The starting design is an 83-residue helical minibinder that sits against a response regulatory domain-containing protein from Pedobacter. All structures and outcomes here come from computation, and none from measurement.

Target sequence: MKRVLVVDDDPDILEVFQLALEAENYTVFPLLSPRYIFKTIREFNPDLIILDIMLNGMDGRAVFKQLRSNPETEQIPVIMASARYDENYIISQKYHPDDYLEKPFNMSVMLQKVNRLTEN

Starting binder: SNARKNFKSKGRRLDALQVLYELKMEFQRSIVERGLTREERREYARRDQKRLEAAMRELGLTPAETEFFLELGARLNERLINA

Predicted starting complex, target first:
């Protein structure tokens, strides 16, 4: 069973992700804050991370950069979720996420992207 | 047959999740774009709950499933009212 870490500061959005993913037999860890993301990754061992850009008090893009800079986490596929497409983020970043989710998103599209990135 | 039953049930729940999610995003947008006061947010939330209930009925959810989504919607509304 594939393991998905979802990072979003909105607990109701996390519940929506969790309900949709668990219905498709994913094991989900909902994380309200990126503060302990590395500890959570070590304990949960995710196959995929869904990471919101707009995190209360922190920038999800900076978190993504940290994930790609660390040998222990750099291989984990990442989907970045955003209420806005940020062209400056894409153009100016050395590292690129494996996919994006523009909010509001279609649940079937989200599940399709998760399935593709967790396939062997 | 259990696989067929599970697939049909999952489809209705996914549709219900989609409706709830879209209603939340519309509420958030209205708060920002129209500058809704807390009292206006309460009125909006009351109307949204009626819309959510009607949508769950249209989708053919069980009473238990409907109650679940109405409770989720109410929690979401409470946070948006008080944000």
């Amino acid at each position: 069973m594939k393991r998905v870490l979802v990072v979003d500061d909105d607990p109701d959005i996390l519940e929506v992700f969790q309900l949709a993913l668990e219905a498709e037999n994913y094991t989900v860890f909902p994380l309200l804050s990126p503060r302990y993301i590395f500890k959570t990754i070590r304990e949960f061992n995710p196959d995929l991370i869904i990471l919101d850009i707009m995190l209360n008090g922190m920038d999800g893009r900076a978190v993504f950069k940290q994930l790609r800079s660390n040998p222990e986490t750099e291989q984990i596929p990442v989907i970045m979720a955003s209420a806005r497409y940020d062209e400056n983020y894409i153009i100016s970043q050395k590292y690129h996420p494996d996919d994006y989710l523009e909010k509001p998103f279609n649940m079937s599209v989200m599940l399709q992207k998760v399935n593709r990135l967790t396939e062997n | 047959s259990n696989a067929r039953k599970n697939f049909k049930s999952k489809g209705r729940r996914l549709d219900a999740l989609q409706v709830l999610y879209e209603l939340k995003m519309e509420f958030q947008r209205s708060i920002v774009e129209r500058g809704l006061t807390r009292e206006e947010r309460r009125e909006y939330a009351r109307r949204d709950q009626k819309r959510l209930e009607a949508a769950m009925r249209e989708l053919g959810l069980t009473p238990a499933e409907t109650e679940f989504f109405l409770e989720l919607g109410a929690r979401l509304n409470e946070r948006l009212i008080n944000a």

The binder meets the target with two helices. Along helix 1, its L14, L17, Y21 and M25 cover a largely nonpolar surface formed by target I13, V16, L19, A20, M107 and L111 and the loop residues P104 and F105. Binder Q18 and Y21 add hydrogen bonds to the target backbone, while binder K10 pairs with target E24.

Helix 3 follows a more acidic stretch. Binder F68, L72 and L76 rest on target L19, E15 and D12, respectively. Binder R75 forms a salt bridge with target E15, and binder R79 does the same with target D10 and D12. Each mutant is made from, and compared with, the best design so far, called the baseline.

The predicted outcome of Q18L is a large loss of binding. The binder's glutamine lies against target M107 and hydrogen-bonds to the backbone of target F105 and M107. With leucine, the model finds no reliable placement for the binder. Leucine is similar in size but has no amide, so it probably leaves those backbone groups covered and without a partner.

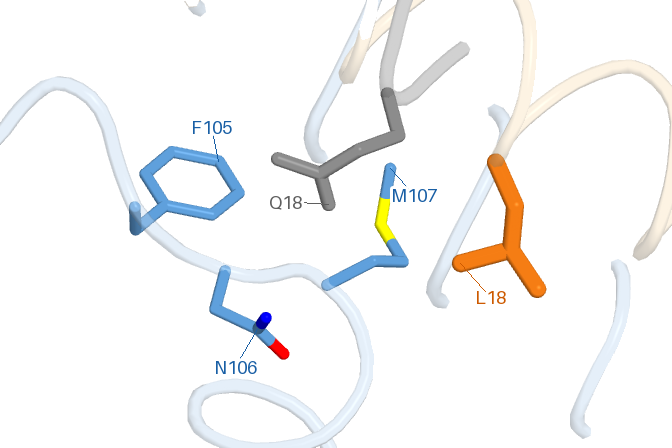
Q18L is shown beside target F105, N106 and M107, with the old side chain gray, the new one orange and target residues blue. The close-ups each come from a single predicted structure, whose polar contacts are dashed; the text counts only contacts that most of the models share.

In the Y21G mutant, predicted recognition of the target is far poorer. The tyrosine touches target I13, P104, F105 and M107 and hydrogen-bonds to the F105 backbone, and without it the binding mode is uncertain. Glycine removes the whole side chain and also tends to destabilize helices, so both effects may contribute.

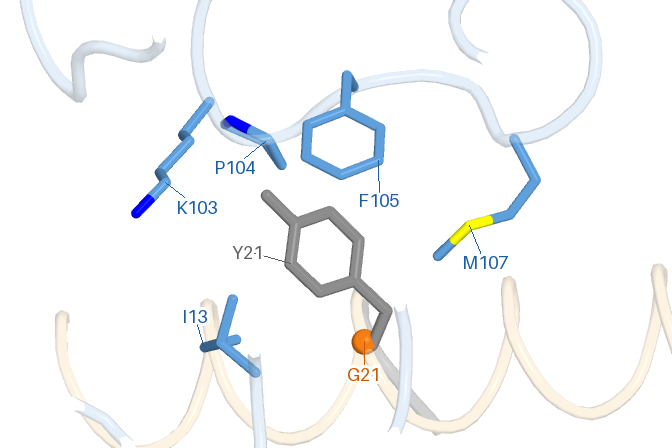
Y21G is laid onto the earlier design's pose, near target I13, P104, F105 and M107.

The modelled affinity conferred by L14A trails the baseline's by a wide margin. Binder L14 nestles against target M107 and L111, whereas the alanine mutant has no dependable docked position. A lone methyl group is probably too short to reach this hydrophobic patch.

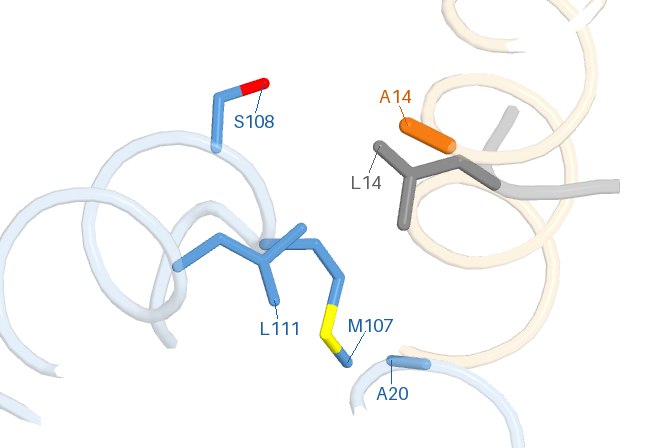
L14A appears with target A20, M107, S108 and L111.

The binder bearing R79M is expected to stick to the target far worse than the baseline. The arginine on helix 3 leans on target P11 and forms salt bridges with target D10 and D12. The mutant yields no convincing complex. Methionine is also long and flexible but carries no charge, which suggests that the positive tip is what suits these aspartates.

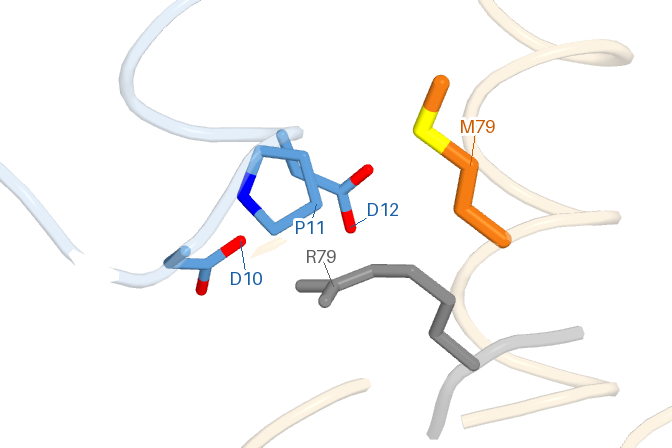
R79M is drawn beside target D10, P11 and D12.

The computed outcome of L72M is a gain in binding. Leucine at this helix 3 position contacts only target E15, while methionine keeps that contact and also reaches target L19. Its longer, unbranched chain plausibly makes the extra nonpolar surface easier to cover. L72M is carried forward as the new baseline.

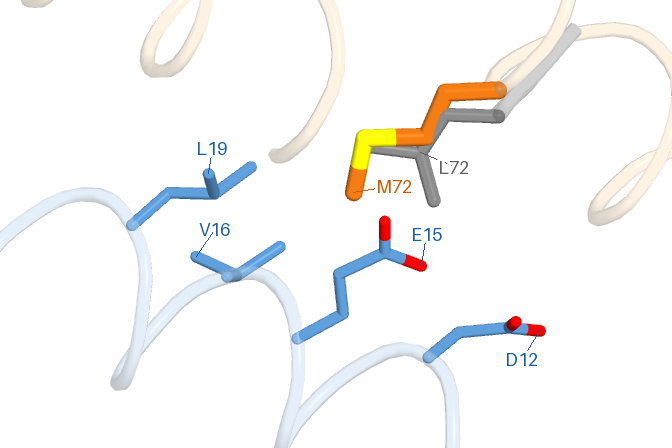
L72M is shown with target D12, E15, V16 and L19.

With Y21F, modelled recognition is much poorer. Both rings touch target I13, V16, P104, F105 and M107. Elsewhere, binder K10 loses its salt bridge to target E24, and binder L17 loses contact with target M107. It is tempting to blame a hydrogen bond from the missing hydroxyl, but that bond, present in the starting model, is already absent from this baseline's. The local contacts do not explain so large a drop.

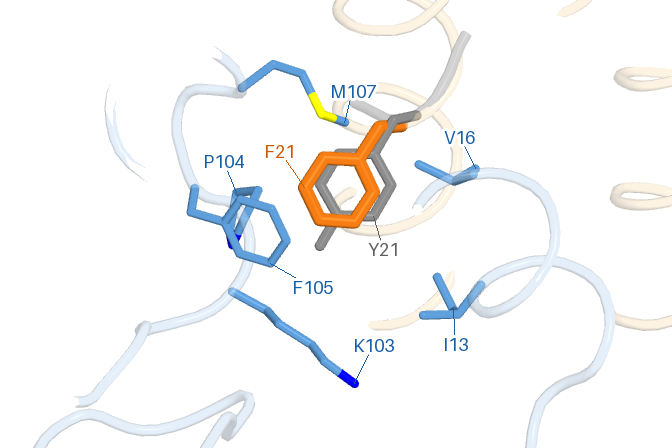
Y21F is seen among target I13, V16, P104, F105 and M107.

The predicted affinity of Y21E falls far short of the baseline's. The aromatic ring that spans target I13, V16, P104, F105 and M107 gives way to a smaller, charged group, and no clear binding arrangement emerges. Burying a carboxylate on this nonpolar surface is likely to be costly, since it must shed its water to get there.

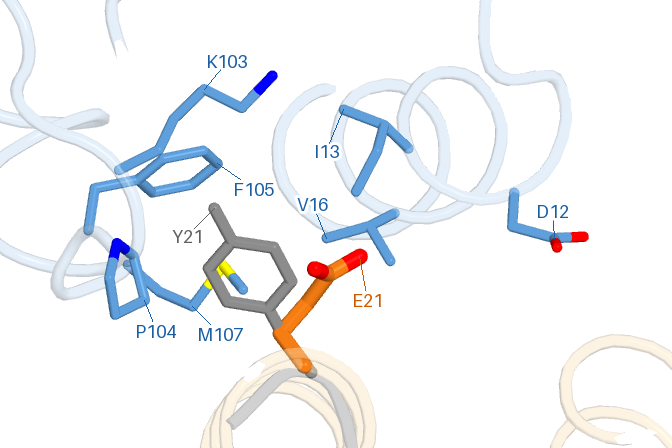
Y21E is overlaid on the earlier design's pose, with target I13, V16, P104, F105 and M107.

The L14K binder is predicted to hold the target much less well than the baseline. In the current model, binder L14 lies on target A20 and L111, and with lysine the binder's position becomes unreliable. Lysine has plenty of length, but its charged end probably fits poorly against these hydrocarbon side chains.

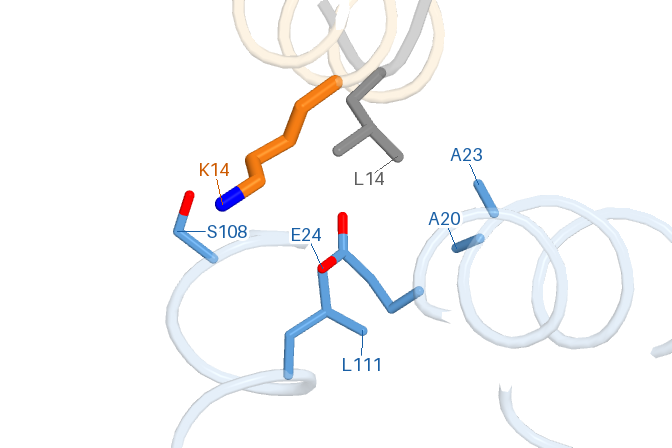
L14K appears near target A20, A23, E24 and L111.

For Y21W, the computed result is a large loss of binding. Tyrosine fits between target I13 and V16 and the stretch from P104 to M107, but tryptophan gives no trustworthy complex. The double ring may be too bulky. Taken with the phenylalanine result, this suggests that aromatic character is not enough, and that the site prefers tyrosine's particular shape and polar tip.

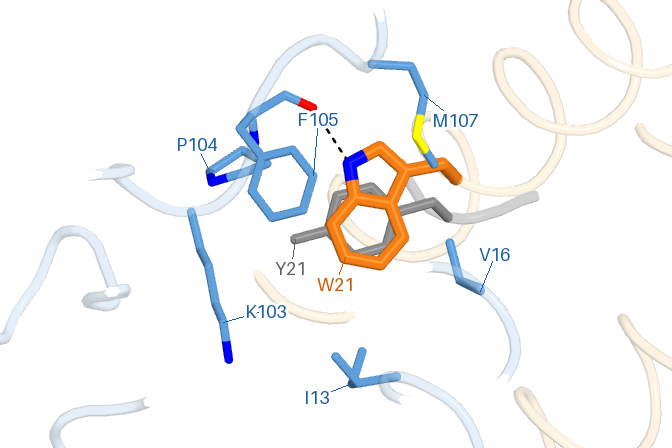
Y21W is drawn with target I13, V16, P104, F105 and M107.

In the L14F mutant, recognition is expected to be far weaker. Leucine's contacts with target A20 and L111 give way to an ill-defined interface. Phenylalanine keeps the position nonpolar, so its large, rigid ring is the likely problem. Alongside alanine and lysine, it points to a site that is selective about size as well as chemistry.

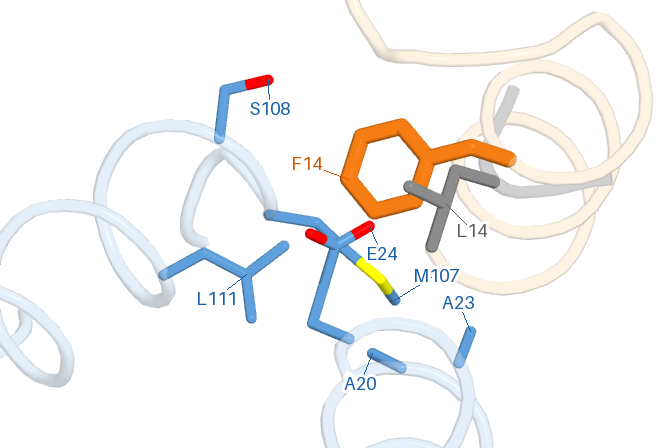
L14F is shown beside target A20, A23, M107 and L111.

The predicted affinity conferred by E22F exceeds that of the baseline. The glutamate on binder helix 1 makes no lasting contact with the target, whereas phenylalanine settles against target P104 and F105. Proline and aromatic rings often pack well together, so the change probably extends the nonpolar interface next to binder Y21. E22F joins L72M in the baseline.

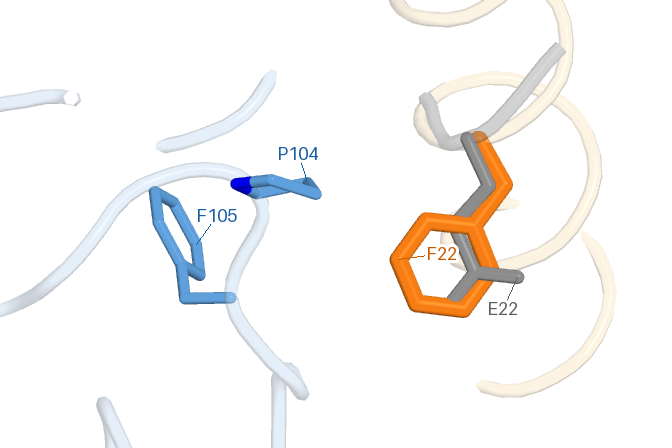
E22F is pictured with target P104 and F105.

The binder bearing L76F is modelled as sticking far better than the baseline. Leucine on helix 3 touches only target D12, while phenylalanine touches both D12 and target V16. The larger ring seems to fill space between the acidic edge of the site and its hydrophobic middle. The baseline now carries E22F, L72M and L76F.

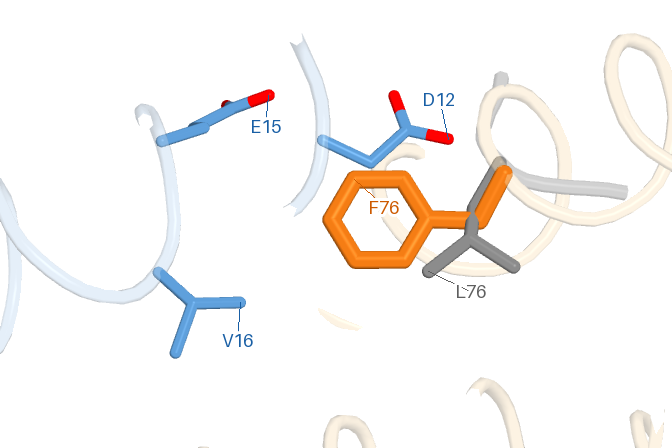
L76F appears with target D12, E15 and V16.

The predicted outcome of F76R is a loss of binding. Arginine stays against target D12 but gives up the contact with target V16. Although a positive charge might seem a natural match for the aspartate, no salt bridge appears, so the change apparently surrenders hydrophobic packing for little in return.

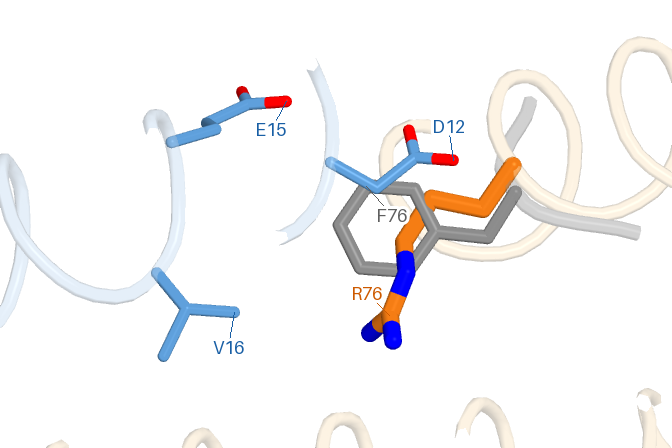
F76R is drawn beside target D12, E15 and V16.

In the K10N mutant, computed recognition is essentially intact. The lysine on helix 1 lies along target A23 and E24 and forms a salt bridge with the latter. Asparagine makes no persistent contact, and binder L14 also slips off target A20. This peripheral ion pair may contribute little, as is common where water competes for the charges. With no improvement, the baseline keeps K10.

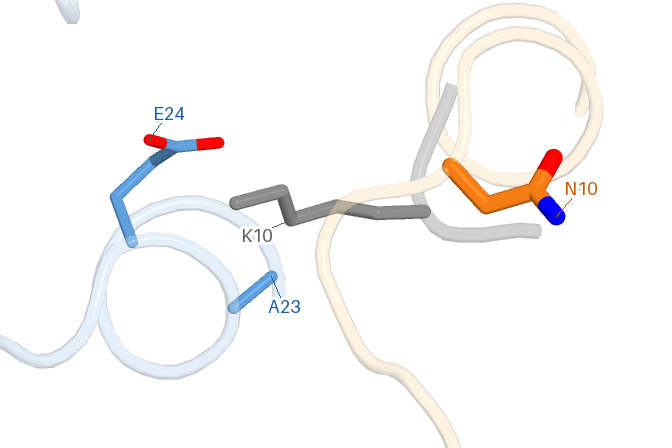
K10N is shown near target A23 and E24.

The expected affinity of L14I roughly equals the baseline's. Leucine here touches target A20, M107 and L111. Isoleucine keeps the first two, while binder M72 picks up a contact with target V16. Unlike alanine, lysine and phenylalanine, isoleucine matches leucine in both size and aliphatic character, which probably explains why it is tolerated. The change is not kept.

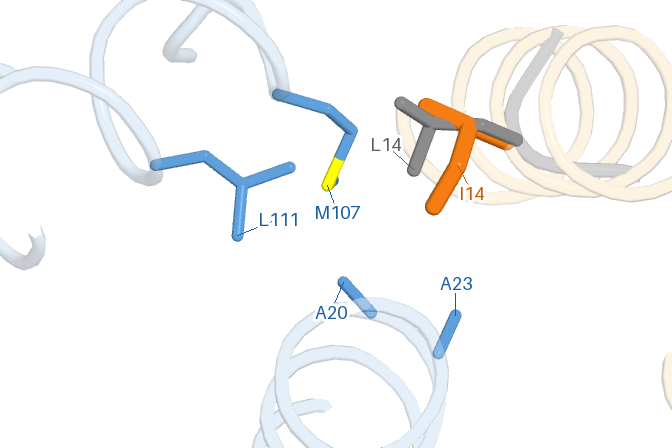
L14I is seen with target A20, A23, M107 and L111.

The binder bearing M72L is predicted to stick about as well as the baseline. Restoring the original leucine preserves the contact with target E15 and drops the one with target L19. Methionine's earlier advantage is therefore no longer evident, perhaps because its extra reach matters less once binder F22 and F76 are present. The baseline retains M72.

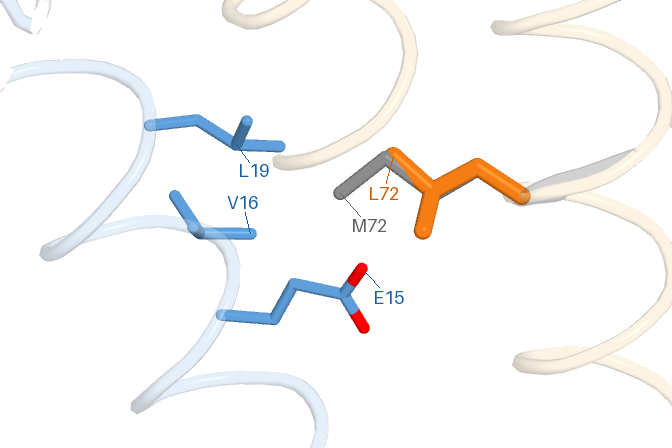
M72L appears beside target E15, V16 and L19.

The modelled effect of F76V is weaker binding. Valine still meets target D12 but no longer reaches target V16. Leucine, arginine and valine all lack that contact and all rank below phenylalanine, which supports the idea that this position benefits from a nonpolar group big enough to span both residues.

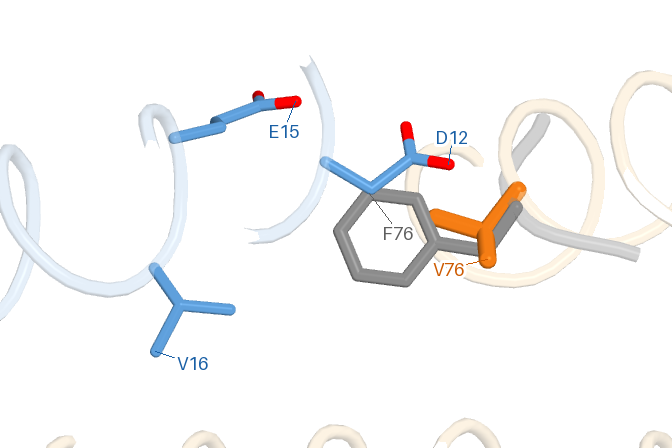
F76V is pictured with target D12, E15 and V16.

With M72R, predicted recognition is about unchanged. Arginine keeps methionine's contact with target E15 and adds a salt bridge to it, but leaves target L19. Binder L14 also loses touch with target A20. The new charge pair may offset the lost packing, and the baseline stays as it is.

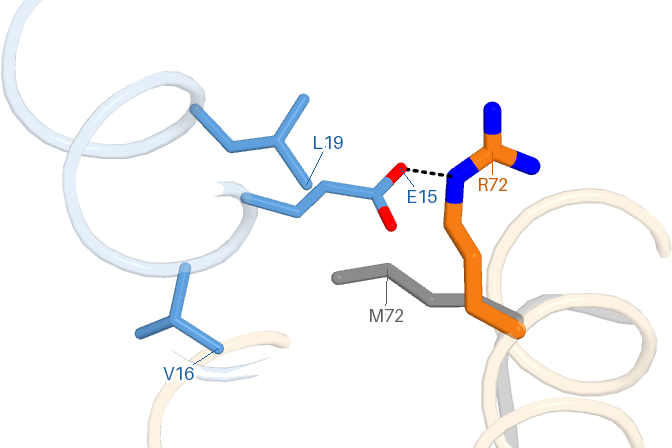
M72R is drawn near target E15, V16 and L19.

The computed affinity conferred by R4A is on a par with the baseline's. This position lies early in binder helix 1, where neither arginine nor alanine makes sustained contact with the target. A neutral result fits a side chain outside the interface, and the change is not carried forward.

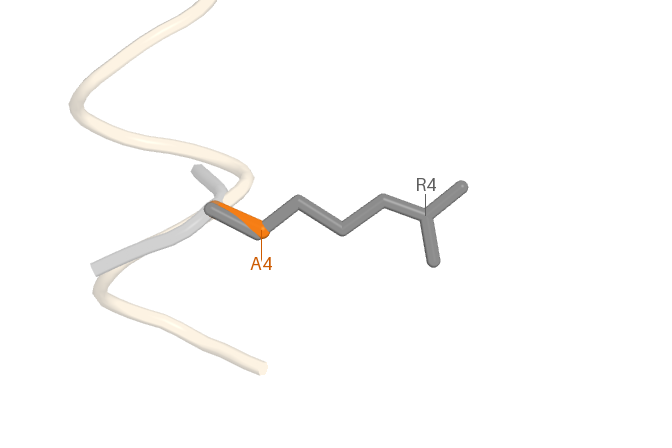
R4A is shown with no target residue close enough to be drawn.

The best design overall combines E22F, L72M and L76F. Its predicted binding is far better than that of the starting design, and its interface is modelled with confidence.

Final binder: SNARKNFKSKGRRLDALQVLYFLKMEFQRSIVERGLTREERREYARRDQKRLEAAMRELGLTPAETEFFLEMGARFNERLINA

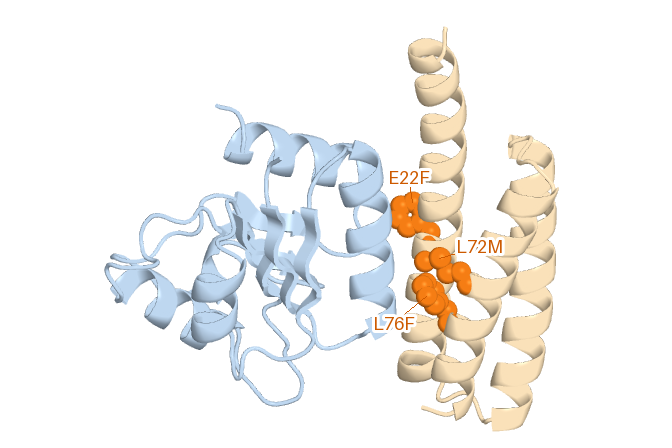
The whole final complex has the target in pale blue and the binder in pale orange, with orange spheres for the side chains that differ from the start.

Against this target, the predictions favor a closely fitted nonpolar center on binder helix 1, supported by hydrogen bonds to the target backbone. That means glutamine at 18, tyrosine at 21 and a medium-sized aliphatic residue, leucine or isoleucine, at 14. Phenylalanines extend this center, one at binder position 22 against target P104 and F105, and one at 76 reaching target V16. Binder L17, M25 and F68 also contribute packing, though no mutant tests them.

Along the acidic edge, the predictions favor arginine at binder position 79, which pairs with target D12 in the final model. Binder K24 pairs with target D10 and D12, and binder R75 with target E15, although neither is varied. There is more freedom elsewhere in the final binder: position 72 accepts methionine, leucine or arginine, position 10 accepts asparagine, and position 4 accepts alanine.

The changes to avoid, by these predictions, are removing the amide at binder position 18 or the charge at 79, putting a tiny, charged or aromatic residue at 14, trading the ring at 76 for a side chain that misses target V16, and replacing binder Y21, even with another aromatic residue.